# Substitutions in a minibinder for Asanoa pyridoxamine 5'-phosphate oxidase

Target, pyridoxamine 5'-phosphate oxidase from Asanoa (possibly one domain): MAQSTVLVALVRTLASGHLPGMVQVARRATARGGPGPFPVRHALDRAGSPLLLAAVGDPVDKALTSCDDYDVATVLSITAPDGGQLWISGWSTRLREPLLRGAVLDFAAHNPLPDLLDVGHGHTLHRMDVAEVRFEHPDGLMIEIDPDDYAAG

Starting binder: SAEELERELEEIQKELLELAGGSERAALEKIFPSMLEALRELEDIKEKEEFVQFMRPFLDNARQ

A model of the two together, with the target as the first chain:
Amino acid sequence: MAQSTVLVALVRTLASGHLPGMVQVARRATARGGPGPFPVRHALDRAGSPLLLAAVGDPVDKALTSCDDYDVATVLSITAPDGGQLWISGWSTRLREPLLRGAVLDFAAHNPLPDLLDVGHGHTLHRMDVAEVRFEHPDGLMIEIDPDDYAAG
Amino acid sequence: SAEELERELEEIQKELLELAGGSERAALEKIFPSMLEALRELEDIKEKEEFVQFMRPFLDNARQ
Repeated sequence: MAQSTVLVALVRTLASGHLPGMVQVARRATARGGPGPFPVRHALDRAGSPLLLAAVGDPVDKALTSCDDYDVATVLSITAPDGGQLWISGWSTRLREPLLRGAVLDFAAHNPLPDLLDVGHGHTLHRMDVAEVRFEHPDGLMIEIDPDDYAAG
Repeated sequence: SAEELERELEEIQKELLELAGGSERAALEKIFPSMLEALRELEDIKEKEEFVQFMRPFLDNARQ
């Protein structure tokens, strides 16, 4: 049984899309500019998986769009207001129909950006499968949150 | 007002600590004061409002 915790709720609130996010990818096969970090607009789906919004052709879109069938190893980082750092690591996949419409609605529920109207044309949407969640407090305290607990939260 | 927002956040954090168990409580006892201090350092009332707005749904969900 996954424990619902106040820490999981906090971390999902920080990752909900109202704070600026930065994305790095581990792969060297990006088209330009290397693996990041890049600013990215973001939100969460219903399970807490990050949704990443990118303009087609932007460095972040090129970094997140694998040229093959493989997922892209991705780290989303968010700076909390106190300077603490949230790190969500996992694999990102560009979303396509039939999953795309639902994810756009999930994104809009957290972060209703006008560019969501252009997803599928001038913008792409990507979803991260979460493998690791870490929060580092400004005083150096490191908290690891079980990805199953994060997802259940 | 700035003082009202700061008081609201402090009350939200206090209630969340009472709901927290075991080891997560100890971590939150470090995290929440630094977040409250960061809120107090914000000069823009709109940024303070956004900070508190992030925390309200969190408390509401935890109470359920």

All structures and binding effects here are computed estimates, not measurements.

## p.Ser34Thr and p.Phe58Gln

Relative to the starting binder, would p.Ser34Thr with p.Phe58Gln raise or lower binding?

Prediction: Raise it greatly, most likely. The starting binder has no dependable placement, but this variant does. Thr34, in binder helix 2, hydrogen-bonds to target Asp82 and touches Phe135, plausibly suiting that mixed surface with its hydroxyl and methyl groups. Gln58, in helix 3, meets target Ala9 and Arg12. Neither can be credited alone, and the pair becomes the current lead.

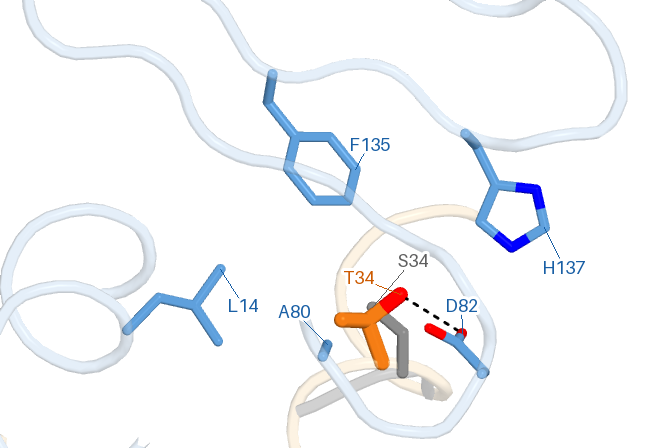
The p.Ser34Thr site near target Asp82 and Phe135, with the old side chain gray, the new one orange and target residues blue. Here and below, any dashes link polar atoms that lie close in one sampled model; only those that persist from model to model count as bonds in the text.

## p.Ile31Asn and p.Met35Gly

Is a variant with p.Ile31Asn and p.Met35Gly expected to keep, gain or lose binding?

Prediction: It is likely to lose heavily. In the current lead, these helix 2 residues cover target Leu10 and Leu14, with Ile31 also reaching Phe135 and Met35 reaching Thr13. The variant cannot be placed reliably, perhaps because an amide and a glycine leave this greasy patch poorly covered.

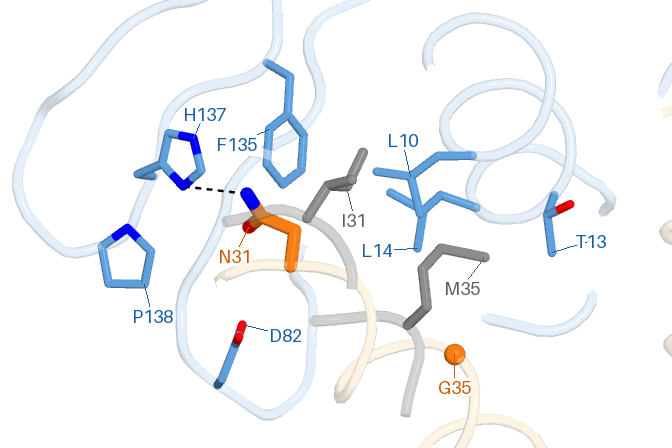
p.Ile31Asn and p.Met35Gly beside target Leu10, Thr13, Leu14 and Phe135.

## p.Ile31Glu

Is the p.Ile31Glu variant a stronger binder?

Prediction: No, it should be far weaker. This substitution alone leaves the binding mode uncertain. Burying a carboxylate against target Leu10, Leu14 and Phe135 is presumably costly, so Ile31 stays.

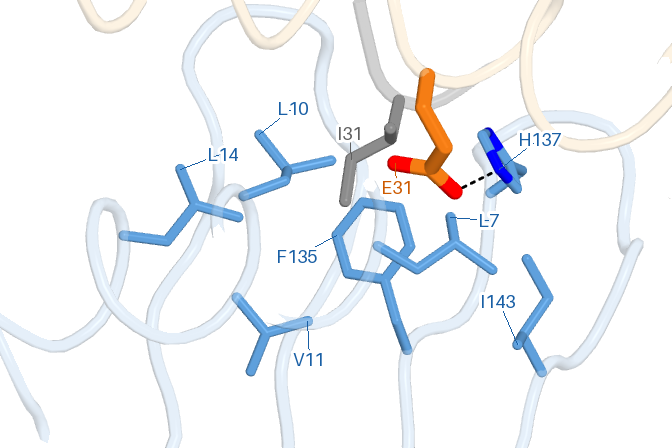
p.Ile31Glu among target Leu10, Leu14 and Phe135.

## p.Glu47Ile

Would dropping p.Glu47Ile from the panel mean missing a better binder?

Prediction: No, modelled binding declines. Glu47, in helix 3, hydrogen-bonds to target His18, whereas isoleucine can only rest against it. The hydrogen bond from binder Glu50 to target His110 also disappears. New contacts with target His137 and Ile143 apparently do not compensate.

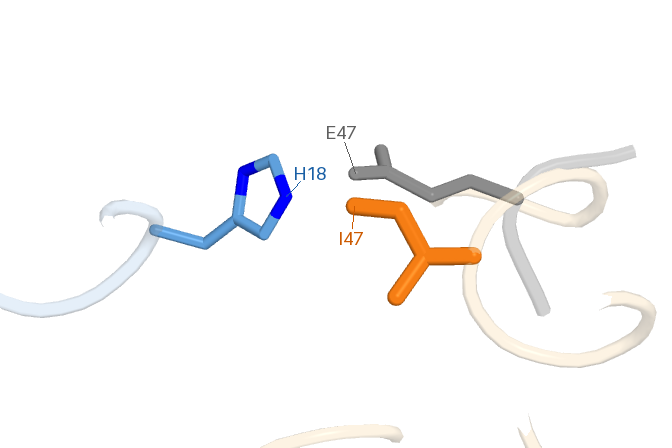
p.Glu47Ile next to target His18.

## p.Thr34Lys and p.Phe54Gln

Is the effect of p.Thr34Lys with p.Phe54Gln on affinity positive, negative or null?

Prediction: Strongly negative. Binder Thr34 bonds to target Asp82, while Phe54, in helix 3, spans target Arg12, Thr13, Ser16, Leu44 and His110. With both replaced, no convincing complex emerges. Lysine may be too long for its site, or glutamine a poor stand-in for the ring.

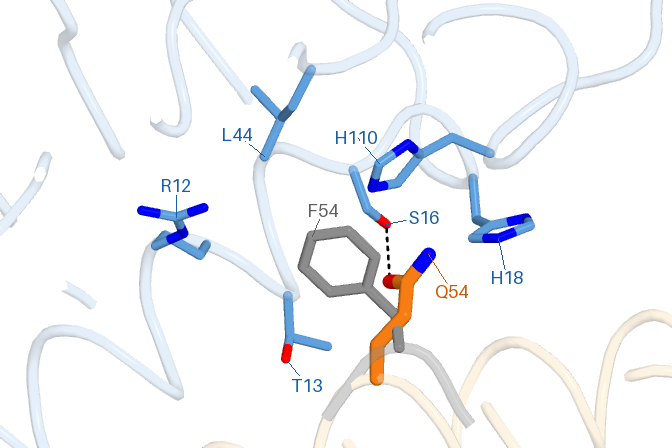
p.Phe54Gln near target Arg12, Thr13, Ser16, Leu44 and His110.

## p.Glu47Met

Can p.Glu47Met be regarded as beneficial for engaging the target?

Prediction: No, it looks detrimental. Methionine touches target Thr13 as well as His18, but the hydrogen bond is lost and the binder shifts. Since isoleucine also falls short, position 47 probably needs a polar partner for the histidine.

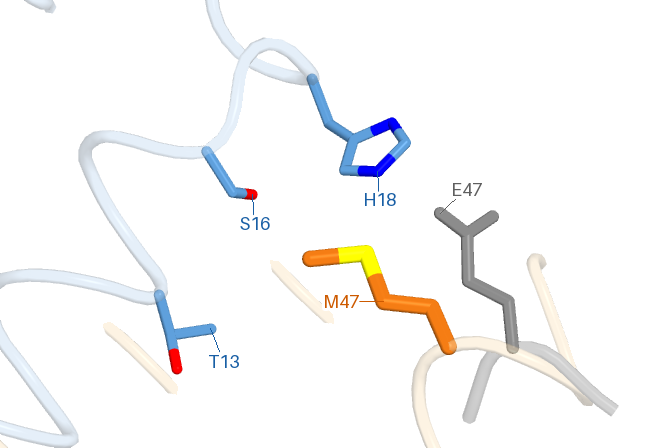
p.Glu47Met beside target Thr13 and His18.

## p.Glu41Leu and p.Phe51Tyr

Would p.Glu41Leu with p.Phe51Tyr raise or lower binding relative to the current lead?

Prediction: Lower it, most likely. Leu41, in helix 2, touches target Pro81 as glutamate does. In helix 3, Tyr51 keeps target Thr13 but trades His18 for Leu10, and binder Phe54 loses target Arg12, Ser16 and Leu44. That disturbance may explain the decline, though neither substitution is isolated.

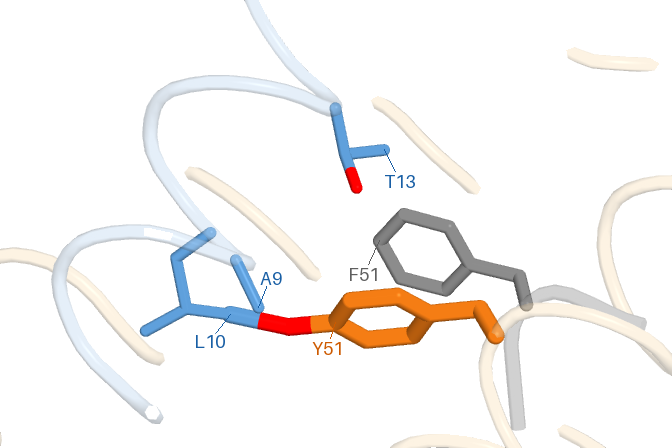
p.Phe51Tyr near target Leu10 and Thr13.

## p.Met55Ala

Should the p.Met55Ala variant keep, gain or lose binding?

Prediction: It is likely to gain. Met55, in helix 3, touches target Leu10 and Thr13, and alanine retains only Thr13. Binder Phe32 now reaches target Val6, suggesting that a smaller residue lets the helices settle differently. This variant becomes the current lead.

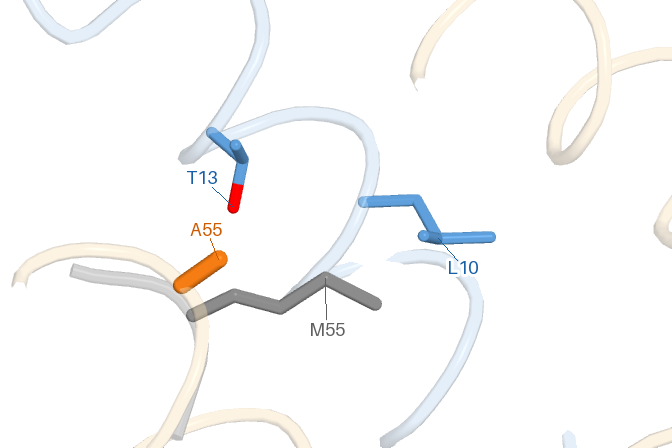
p.Met55Ala facing target Leu10 and Thr13.

## p.Arg25Thr, p.Met35His and p.Ala55Gln

Do p.Arg25Thr, p.Met35His and p.Ala55Gln together make a stronger binder?

Prediction: No, probably a much weaker one. Arg25, in helix 2, has no consistent target contact, but Met35 lies against target Leu10 and Thr13, and Ala55 against Thr13. The variant finds no trustworthy placement. Polar bulk at 35 or 55 is a plausible cause, though unproven.

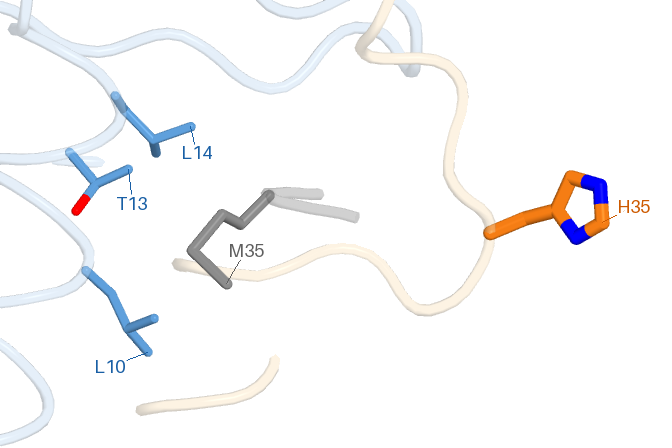
p.Met35His near target Leu10, Thr13 and Leu14.

## p.Leu28Ala

Would leaving out p.Leu28Ala mean overlooking a better binder?

Prediction: Yes, it is expected to bind better. Leu28, in helix 2, presses against target Val6 and Leu7, which alanine only grazes. The freed space may allow a closer approach: binder Glu24 now hydrogen-bonds to the backbone of target Thr5, and binder Leu16 and Ala20 reach target Leu10 and Val6, respectively. Ala28 joins the current lead.

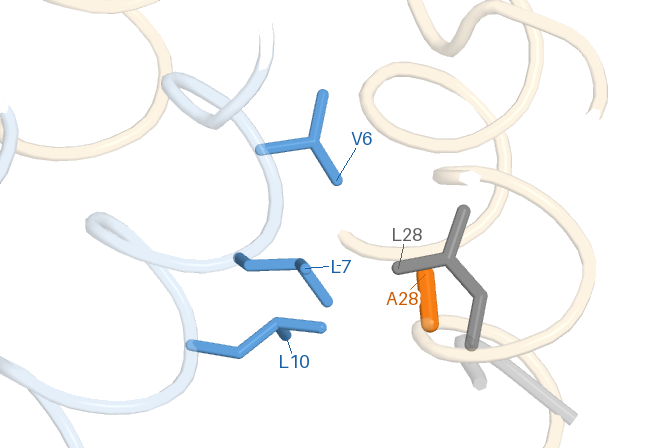
p.Leu28Ala beside target Val6, Leu7 and Leu10.

## p.Phe54Val

Does p.Phe54Val have a positive, negative or null effect on affinity?

Prediction: Strongly negative. The model no longer settles on a binding mode. Valine is hydrophobic but presumably too short to span target Arg12, Thr13, Ser16, Leu44 and His110. Together with the glutamine variant, this suggests that the large ring matters.

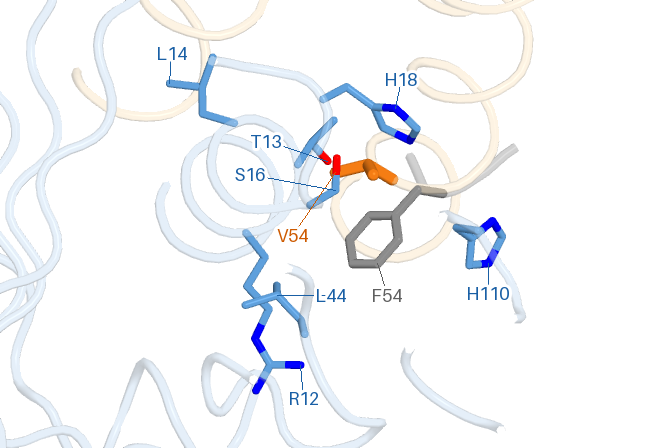
p.Phe54Val among target Arg12, Thr13, Ser16, Leu44 and His110.

## p.Glu37Phe and p.Glu41Leu

Is p.Glu37Phe with p.Glu41Leu beneficial for target engagement?

Prediction: No, it appears highly detrimental. Both helix 2 glutamates touch target Pro81, and Glu37 sits near the like-charged target Asp82. Despite removing that repulsion, the variant has no reliable placement. Large hydrophobic groups may fit this loop poorly.

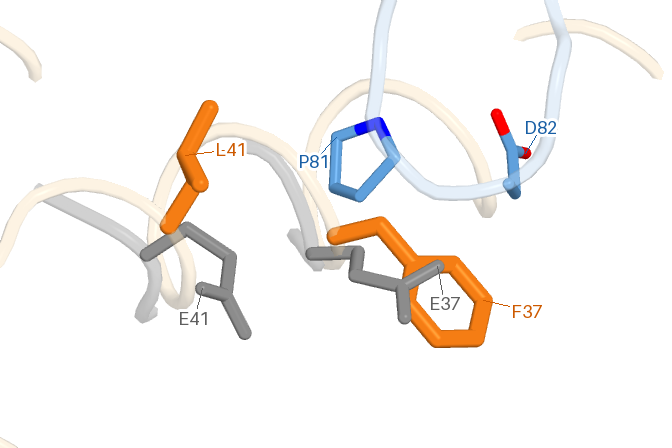
p.Glu37Phe and p.Glu41Leu opposite target Pro81 and Asp82.

## p.Glu41Ser

Would p.Glu41Ser raise or lower binding relative to the current lead?

Prediction: Raise it, most likely. Serine touches target Pro81 just as glutamate does, so the contacts do not explain the gain. The current lead takes on Ser41.

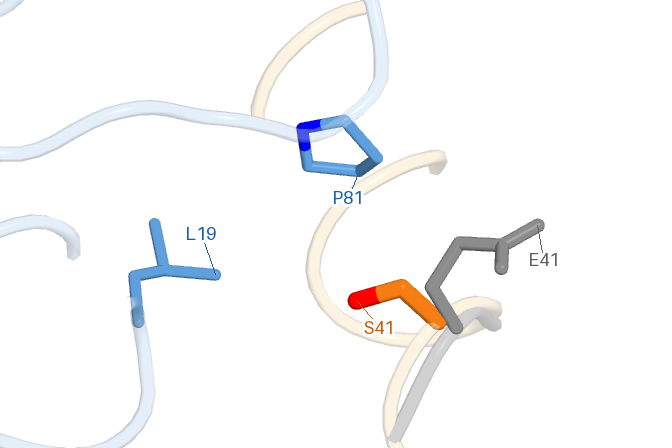
p.Glu41Ser near target Leu19 and Pro81.

## p.Glu50Gln

Is the p.Glu50Gln variant expected to keep, gain or lose binding?

Prediction: It is likely to keep it about level. This helix 3 residue gives up its hydrogen bond to target His110 and touches His18 instead. Meanwhile, binder Lys30 gains a salt bridge to target Asp139 and a backbone hydrogen bond with His137. The changes may cancel, and the current lead stands.

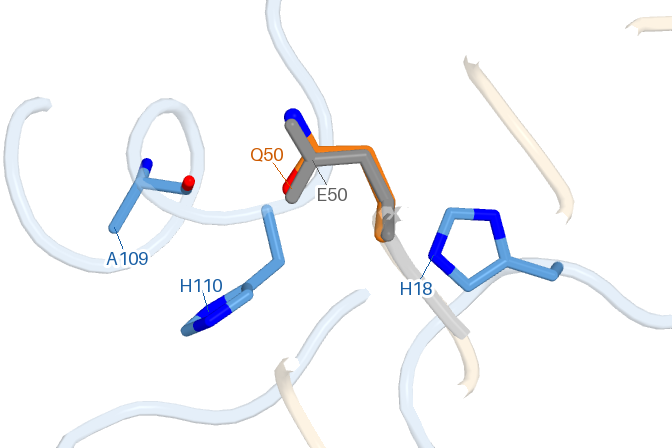
p.Glu50Gln near target His18 and His110.

## p.Glu10Lys and p.Ile31Leu

Is the variant with p.Glu10Lys and p.Ile31Leu a stronger binder?

Prediction: No, it should bind about as well. Binder position 10, in helix 1, makes no lasting target contact with either charge. Leu31 retains target Leu10, Phe135 and Ile143 and adds Leu141, apparently preserving the hydrophobic fit that asparagine and glutamate lack. Neither substitution is carried forward.

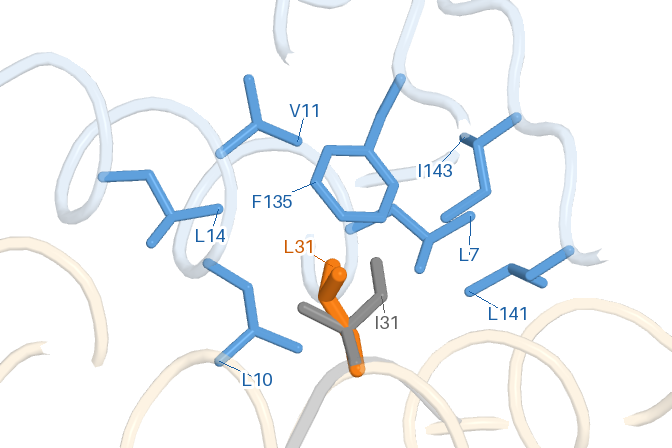
p.Ile31Leu among target Leu10, Phe135, Leu141 and Ile143.

## p.Gln13Leu, p.Glu37Ala and p.Glu50Gln

Would discarding the variant with p.Gln13Leu, p.Glu37Ala and p.Glu50Gln mean missing a better binder?

Prediction: Yes, modelled binding improves. Leu13, in helix 1, brushes target Leu10, where glutamine has no regular contact. Ala37 still touches target Asp82, now without charge or bulk. Gln50 trades its predecessor's bond to target His110 for glancing contacts, and binder Lys30 again engages target His137 and Asp139. Since p.Glu50Gln alone changes little, the other substitutions probably contribute. All three enter the current lead.

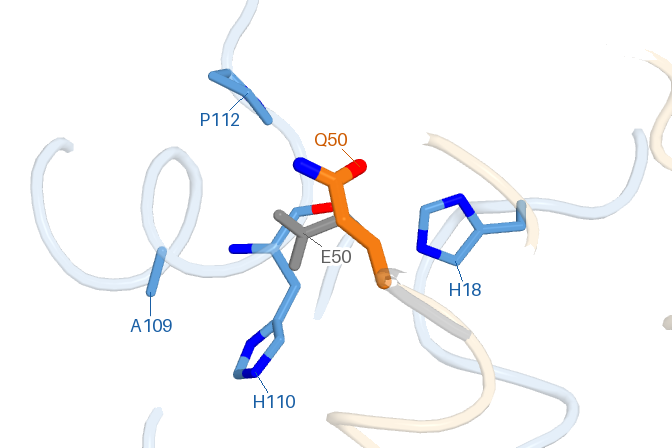
p.Glu50Gln beside target His18, His110 and Pro112.

## p.Ala27Phe and p.Gln58Thr

Is the effect of p.Ala27Phe with p.Gln58Thr on affinity positive, negative or null?

Prediction: Negative. Phe27, in helix 2, adds target Leu141 to alanine's contacts with Leu7 and Ile143. However, Thr58 keeps target Ala9 while losing Arg12, and binder Ala62 leaves target Thr5. Either crowding at 27 or shorter reach at 58 could be responsible, and neither substitution is kept.

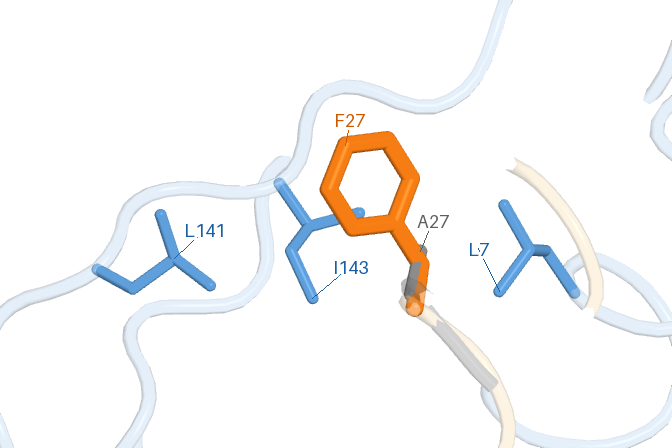
p.Ala27Phe near target Leu7, Leu141 and Ile143.

## The resulting design

The best design overall carries p.Gln13Leu, p.Leu28Ala, p.Ser34Thr, p.Glu37Ala, p.Glu41Ser, p.Glu50Gln, p.Met55Ala and p.Phe58Gln. It has a confidently modelled interface and is predicted to bind far better than the starting binder.

Final sequence: SAEELERELEEILKELLELAGGSERAAAEKIFPTMLAALRSLEDIKEKEQFVQFARPQLDNARQ

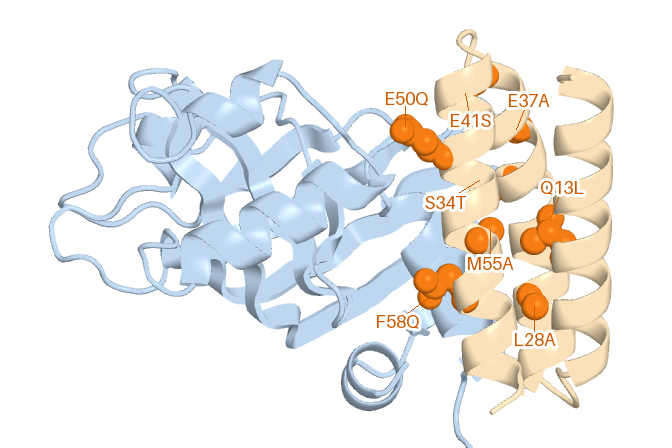
The whole final complex, with the target pale blue, the binder pale orange and side chains that differ from the start as orange spheres.

## What this target wants

The predictions favor a hydrophobic center. Binder position 31 suits isoleucine or leucine against target Leu10, Phe135 and Ile143, while Met35 covers target Leu10, Thr13 and Leu14. Position 54 favors a large ring spanning target Arg12, Thr13, Ser16, Leu44 and His110, with binder Phe51 nearby.

Around this center, the favored design has polar partners: binder Glu47 for target His18, Thr34 for target Asp82, Lys30 for target Asp139 and Glu24 for the target backbone from Thr5 to Leu7. Binder Gln58 rests against target Ala9 and Arg12. Of these, only Glu47 is tested by single substitutions.

Small residues are favored at binder positions 28, 41 and 55, and possibly 37. The predictions argue against an acidic residue at 31, shrinking Phe54 and making 47 hydrophobic. Less certainly, they also disfavor replacing Met35 and placing large hydrophobic groups opposite target Pro81 and Asp82.